# Redesigning a minibinder against an FHA domain-containing protein

The target is an FHA domain-containing protein from Planctomycetota: MPSLTIITGSQAGTTFELASRTLSVGRDPARDMQIIDPRVSRKHAVVRLVDNRHAITPTKAKNGVLVNGREIEGEVVLSDGDEITLGQTVLRFRLETDGDATNAVHHRKVADTRARDANTLR

The starting binder is: SREEVRRMMEKIKAFFKEHPEIEPELKPHLQVLKDEYKAGELSDKEMYAYLLSVKKLLKKWKAKNQ

The two are predicted to dock like this:
């Protein structure tokens, strides 16, 4: 399953599985993807499936949405490895990998994904 | 209620006393919430939901950093 993983700050390791339905992104706890960051708007962006690829669109993003360091104004299709910046928070986009370890970690929704990626593989 | 909000805020402050290293990251977020709440932009219920989300993050962070 395609996913977005927070890679910065105290939320690091939090992974959101991307569905075929539109997902809401923002600081508000009622968002599908809550980003606890003072520079993120309550309703900041949406992620939706466009032609079998996930895309992100800013909604009421006072501080914008960056993809790979570049602020976007409209809908942008995400590629594997893309970094999305919302306020001070960075997320990594991953297309589904066929590796068992990555899928197992993702399905358990464990915040310790970094520990498995960095230390277990040694 | 306002009292529930106050109690949740005290729990978060107590957490920061035990784990001061996380406070600088979250203090700006809490300040934004306090400002919105004082401005009447958040109801008691909404403010509580925001604070509960912070408490859940802190609990998860503590478990990861043991």
């Amino acid at each position: 399953m395609p996913s977005l993983t927070i890679i910065t700050g105290s939320q690091a390791g939090t992974t959101f599985e991307l569905a075929s339905r539109t997902l809401s992104v923002g600081r508000d706890p009622a968002r599908d993807m809550q980003i606890i960051d003072p520079r993120v708007s309550r309703k900041h962006a949406v992620v939706r499936l466009v032609d079998n690829r996930h895309a992100i669109t800013p909604t009421k993003a006072k501080n914008g949405v960056l993809v790979n360091g570049r602020e976007i104004e409209g809908e942008v299709v995400l590629s594997d490895g893309d970094e999305i910046t919302l306020g001070q928070t960075v997320l990594r986009f991953r297309l589904e990998t066929d590796g068992d370890a990555t899928n197992a970690v993702h399905h358990r929704k464990v915040a310790d994904t970094r520990a498995r990626d960095a230390n277990t593989l040694r | 209620s306002r009292e529930e909000v106050r109690r949740m805020m005290e729990k978060i402050k107590a957490f920061f006393k035990e784990h001061p290293e996380i406070e600088p990251e979250l203090k700006p977020h809490l300040q934004v919430l306090k400002d919105e709440y004082k401005a009447g932009e958040l109801s008691d219920k909404e403010m509580y939901a925001y604070l509960l989300s912070v408490k859940k993050l802190l609990k998860k962070w503590k478990a990861k950093n043991q």

All structures and binding effects here are computed rather than measured, so they may be mistaken.

1. The first variant puts L26Q and L57F into the starting binder, our initial template, and the result is a large predicted loss. Binder L57, on helix 3, rests against target Q11 and I36, while L26, on helix 2, just grazes target S10 and I36. The variant has no reliable docked structure. A polar glutamine or a rigid aromatic ring might fit poorly beside the isoleucine, but either replacement could be responsible.

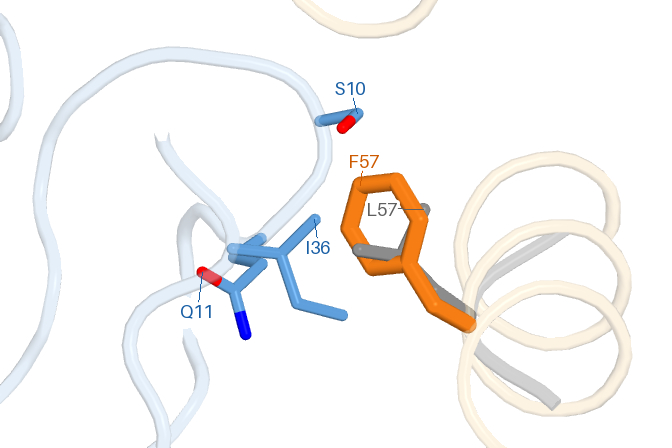
L57F near target S10, Q11 and I36, overlaid on the template's pose, with the old side chain gray, the new one orange and target residues blue. These views use one predicted model apiece and draw its polar contacts as dashes; a bond that most other predictions lack is treated as absent in the text.

2. L42Y with K64Q gives a predicted loss. In the binder's loop, the tyrosine lies more fully against target R42 than the leucine does. Near the end of helix 3, K64's hydrogen bond to the backbone of target A12 gives way to a faint touch from glutamine. The lost bond is one possible cause, though this pair cannot establish that.

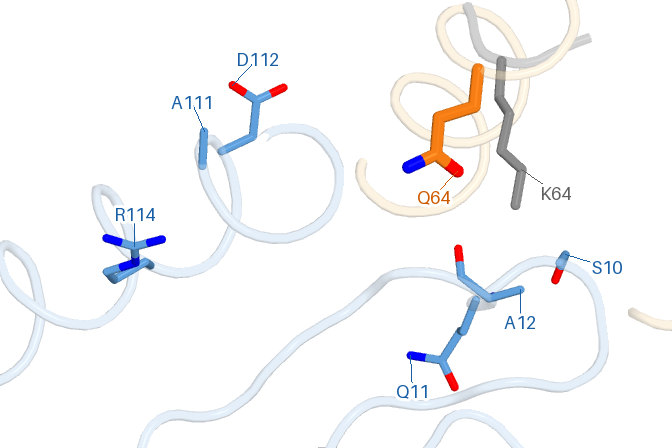
K64Q with target S10, Q11 and A12 among the surrounding residues.

3. A large predicted loss follows from E25I, L57M and K64I together. Binder E25, on helix 2, sits against target G9 and S10 and hydrogen-bonds to S10, including its backbone. Isoleucine still meets S10, but its side chain cannot form those bonds. M57 keeps target I36 and trades Q11 for S10, and I64 only brushes target A12. Losing the glutamate's polar grip is a plausible explanation, although it is not tested alone.

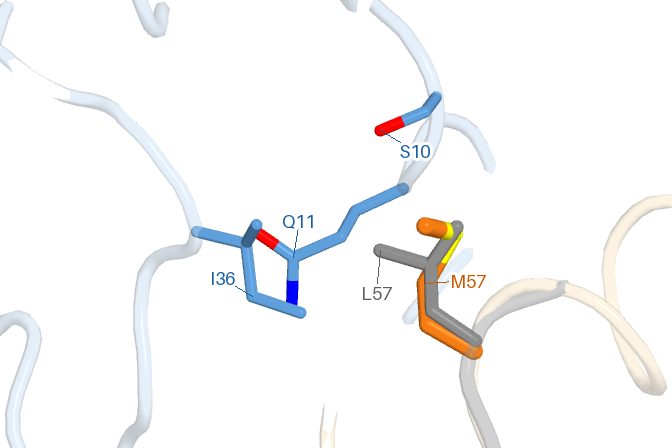
L57M beside target S10, Q11 and I36, with the old binder overlaid on the new pose.

4. Combining P28E and H29F on helix 2 leaves predicted binding essentially unchanged. Binder E28 keeps the proline's contact with target P38 and adds a salt bridge to target R39. F29 covers target R27, I36 and P38, as the histidine does, and also reaches D37. Elsewhere, binder Y50 gains a hydrogen bond to target R27, and L57 meets target S10 while I22 and W61 let go of it. These shifts may cancel out, and the starting binder remains the template.

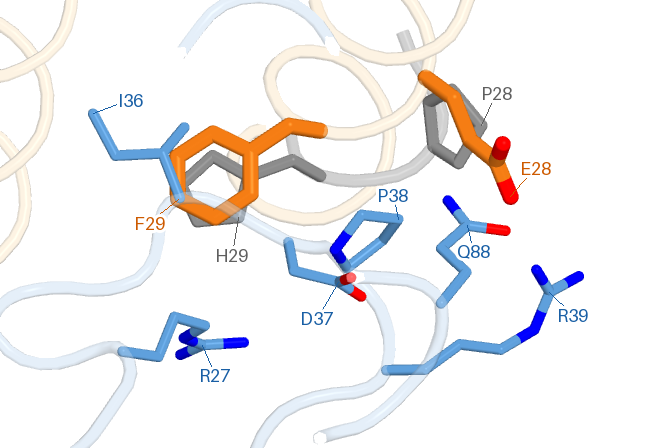
H29F and P28E facing target R27, I36, D37, P38 and R39.

5. A49I, on its own, produces a large predicted loss. This helix 3 alanine makes only a glancing contact with target P29, and with isoleucine there the complex cannot be placed with confidence. The likely lesson is that a light contact need not mean spare room: a bulky, branched side chain may hold the helix away from the target's loop.

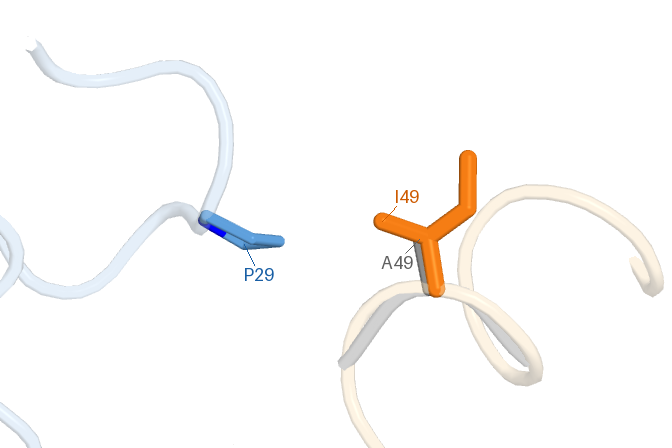
A49I next to target P29, overlaid on the template's pose.

6. Replacing two helix 2 glutamates, through E25L and E36Q, leads to a large predicted loss. In the template, E25 hydrogen-bonds to target S10, and E36 forms salt bridges with target R27 and R42. No dependable pose emerges for the variant. Leucine has no polar group and glutamine has no charge, so the binder may be weakened at both sites at once.

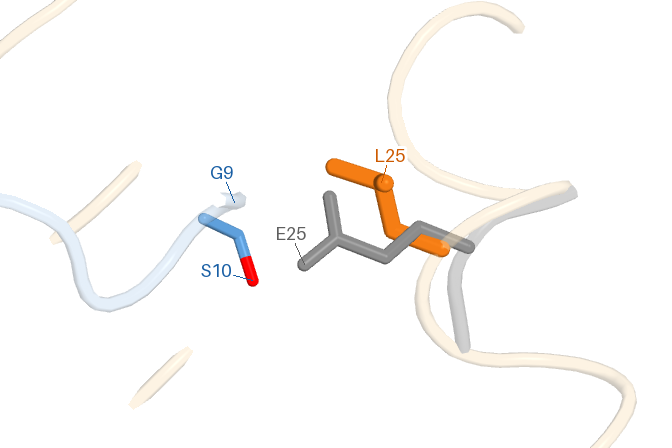
E25L beside target G9 and S10, overlaid on the template's pose.

7. The trio I22A, P28F and L42D brings a large predicted loss. Binder I22 normally leans on target S10, P28 on target P38, and L42 very lightly on target R42. The variant's placement is too uncertain to show new contacts. Alanine could leave a gap and phenylalanine could crowd the target's proline, while any attraction between aspartate and arginine is not enough to rescue the combination.

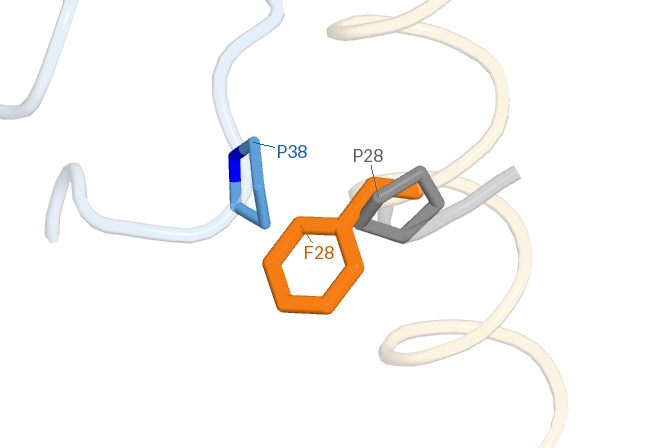
P28F near target P38, overlaid on the template's pose.

8. With E25N and E36N, the outcome is a large predicted loss. Again there is no trustworthy bound structure. Asparagine can hydrogen-bond, but it is neutral and one carbon shorter than glutamate. It may fall short of target S10 from binder position 25, and it cannot make salt bridges to target R27 and R42 from position 36. Polarity alone seems insufficient for at least one of these positions.

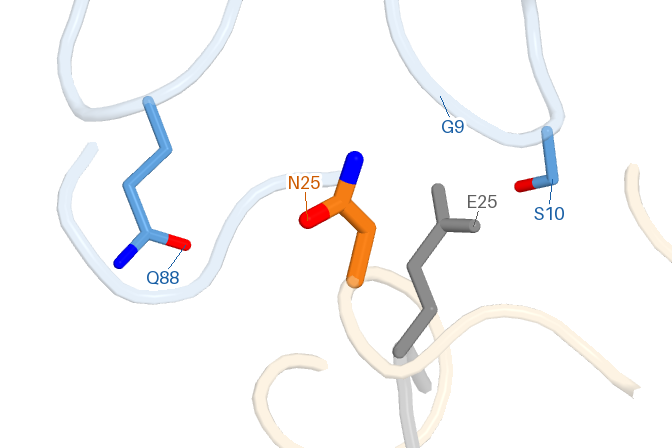
E25N with target G9, S10 and Q88, overlaid on the template's pose.

9. K64E alone yields a predicted gain and becomes the template. The contacts do not explain it: the lysine's hydrogen bond to the backbone of target A12 disappears, the glutamate finds no lasting partner on the target, and binder I22 loosens against target S10. One possibility is that a negative charge steadies this lysine-rich end of helix 3. The bond to A12 is evidently dispensable, which weakens it as an explanation for variant 2.

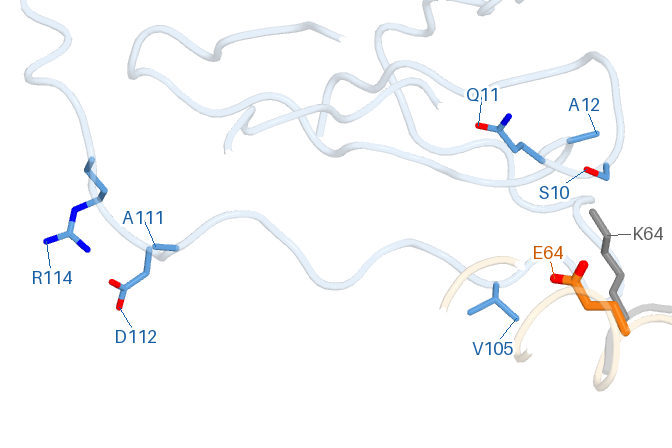
K64E with nearby target residues including S10, Q11, A12 and R114.

10. On the new template, E25L, E41Q and L42A add up to a large predicted loss. No convincing pose is found. Leucine removes the side chain that hydrogen-bonds to target S10. In the binder's loop, glutamine removes the charge that pairs E41 with target R42, and alanine trims its neighbor. Every variant so far that replaces E25 has fared badly, though always with other replacements alongside.

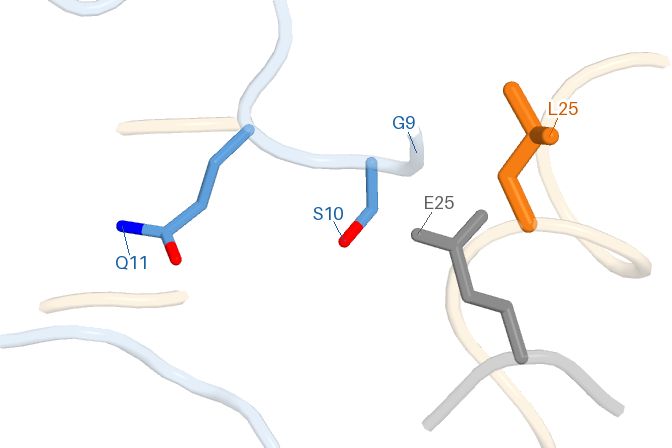
E25L alongside target G9, S10 and Q11.

11. The single replacement L57Q causes a large predicted loss. The binder's leucine lies against target Q11 and I36, and with glutamine the docking becomes uncertain. The two side chains are of broadly similar size, which points toward chemistry as the cause. A polar amide probably makes a poor cover for the hydrocarbon surface of I36.

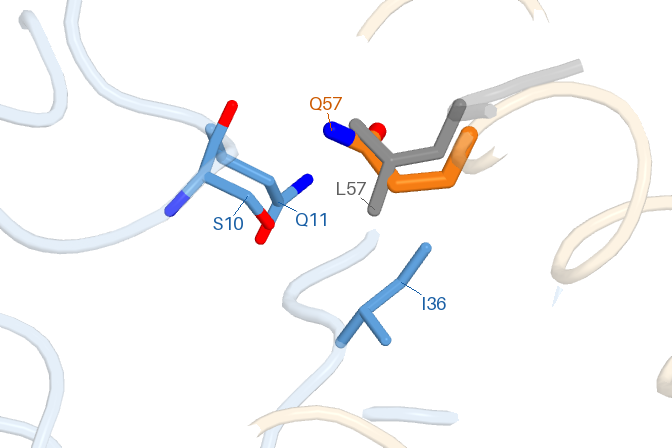
L57Q facing target S10, Q11 and I36.

12. Changing the binder's loop with E41Q and L42D results in a large predicted loss. The pair moves a negative charge along by one residue, from E41, which forms a salt bridge with target R42, to a position that hardly reaches that arginine. The variant lacks a reliable pose. The charge may need to sit at exactly position 41, or the loop may depend on its leucine for its shape.

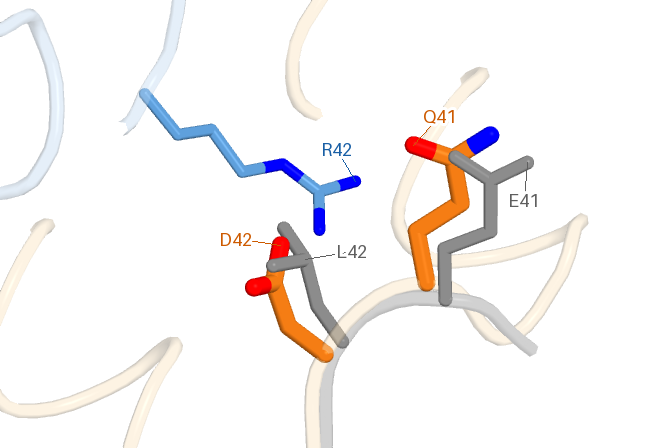
L42D and E41Q near target R42, overlaid on the template's pose.

13. I22V by itself comes out as a large predicted loss. In this template, the helix 2 isoleucine only skims target S10, and the valine, one carbon smaller, has no consistent target contact. So small a difference at the interface does not account for the size of the effect. Packing within the binder may be involved.

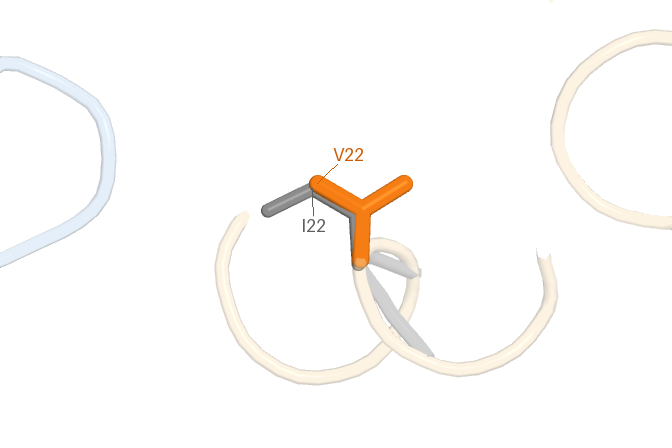
I22V, with the old binder overlaid on the new pose and no target residue close enough to draw.

14. Pairing H29Y with Y37F delivers a predicted gain, and both join the template. Binder H29 at this stage contacts target R27 and I36, whereas the tyrosine spreads over D37 and P38 as well. A broader aromatic ring plausibly suits this surface of arginine, isoleucine and proline. Phenylalanine reaches the same residues in variant 4 without a net gain, however, so coverage alone may not be the answer. Binder position 37 has no persistent target contact before or after, but could contribute through the fold.

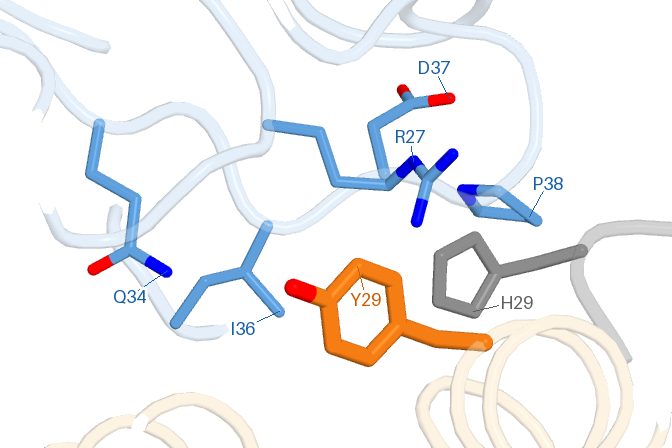
H29Y among target R27, Q34, I36, D37 and P38.

15. Together, I22V, V54L and L57M give a predicted gain, and all three are carried forward. On helix 3, the longer L54 just reaches target I36, where the valine has no regular contact. M57 keeps the leucine's contacts with target S10, Q11 and I36, while V22 draws back from S10. The larger leucine and flexible methionine may fill the space around I36 better. I22V is costly alone and L57M appears in an earlier losing variant, so their effects seem to depend on the surrounding residues.

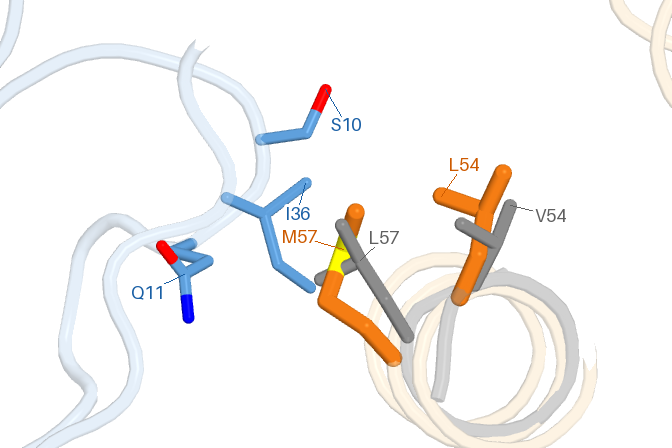
L57M and V54L beside target S10, Q11 and I36.

16. L26A, E36L and E64Q combine for a large predicted loss. The variant settles into no credible pose. Binder L26 touches target S10 and I36 only lightly, as E64 now does target A12, but E36 holds salt bridges to target R27 and R42. A hydrocarbon side chain facing these arginines is the most obvious problem, although shrinking L26 could also loosen the binder's core.

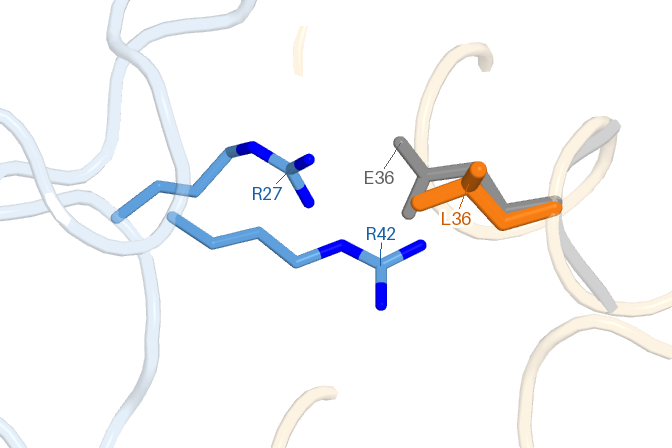
E36L facing target R27 and R42, overlaid on the template's pose.

17. The variant carrying L26M and E36Q shows a predicted loss. Binder M26 keeps the leucine's slight contacts with target S10 and I36. Q36 manages a hydrogen bond to target R27, but the salt bridges to R27 and R42 are gone. Since the visible change is at position 36, this suggests that a neutral amide only partly substitutes for the charge.

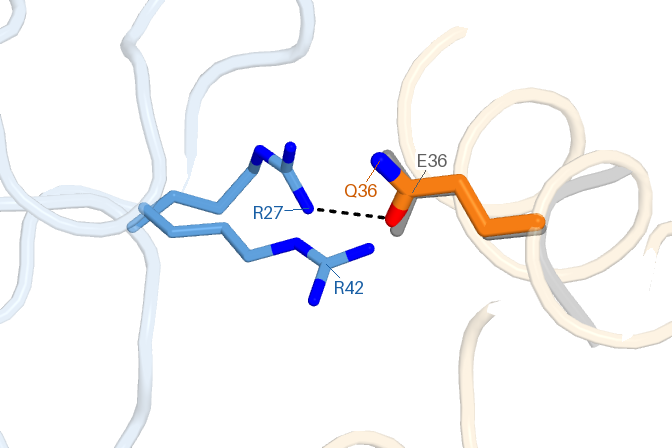
E36Q with target R27 and R42.

18. Making L26I, E36Q and S53P at once gives a large predicted loss. Binder I26 loses touch with target I36, and Q36 merely grazes target R27 and R42. P53 rests against target Q34 without the serine's hydrogen bond, and a proline in the middle of helix 3 may bend it. The unchanged binder E41 also loses its salt bridge and backbone hydrogen bond to target R42, so the disruption spreads beyond the replaced residues.

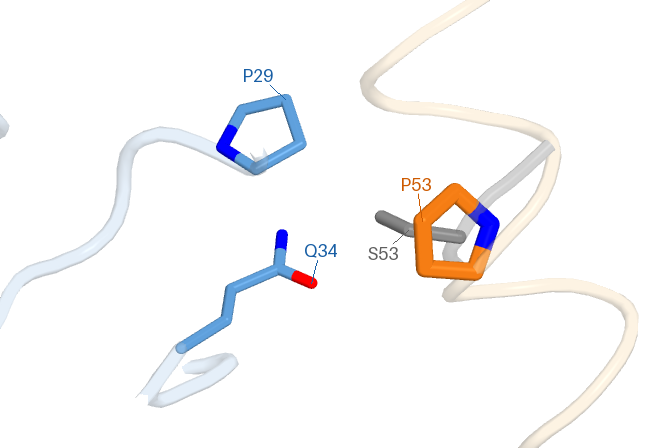
S53P beside target P29 and Q34.

The best design overall is variant 15, which carries I22V, H29Y, Y37F, V54L, L57M and K64E. It has a confidently modelled interface and represents a large predicted gain over the start.

Its sequence is: SREEVRRMMEKIKAFFKEHPEVEPELKPYLQVLKDEFKAGELSDKEMYAYLLSLKKMLKKWKAENQ

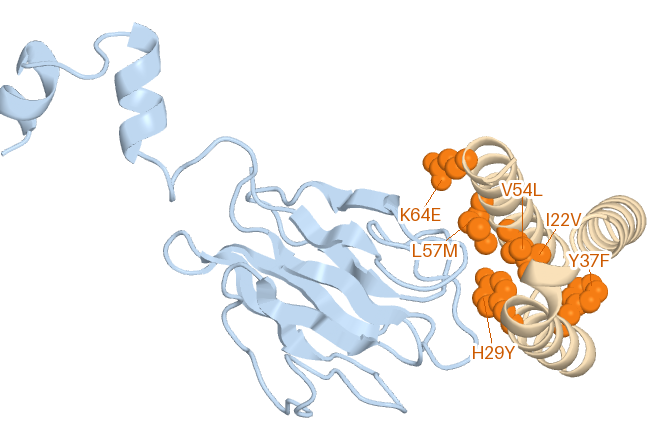
The final complex, with the target pale blue, the binder pale orange and the side chains that differ from the start shown as orange spheres.

For this target, the predictions favor a binder with a nonpolar center and well-placed glutamates around it. Binder E25 hydrogen-bonds to target S10, E36 pairs with target R27 and R42, and E41 also holds R42. Every variant that replaces one of them shows a predicted loss, although none tests such a replacement alone.

In the center, the predictions favor tyrosine at binder position 29, across target R27, I36, D37 and P38, and a hydrophobic methionine or leucine at 57, over target I36. Methionine does best in the company of L54 and V22. Binder P28 and V32 against target P38, Y50 against target R27, D28 and P29, W61 against target S10, and the hydrogen bond from S53 to target Q34 complete the interface. Glutamate is preferred to lysine at binder position 64, despite making little contact.

The predictions argue against glutamine at binder position 57, a bulky isoleucine at 49, and shortening I22 on its own. With less certainty, they also disfavor neutralizing the interface glutamates, replacing L26 or L42, and putting proline at 53.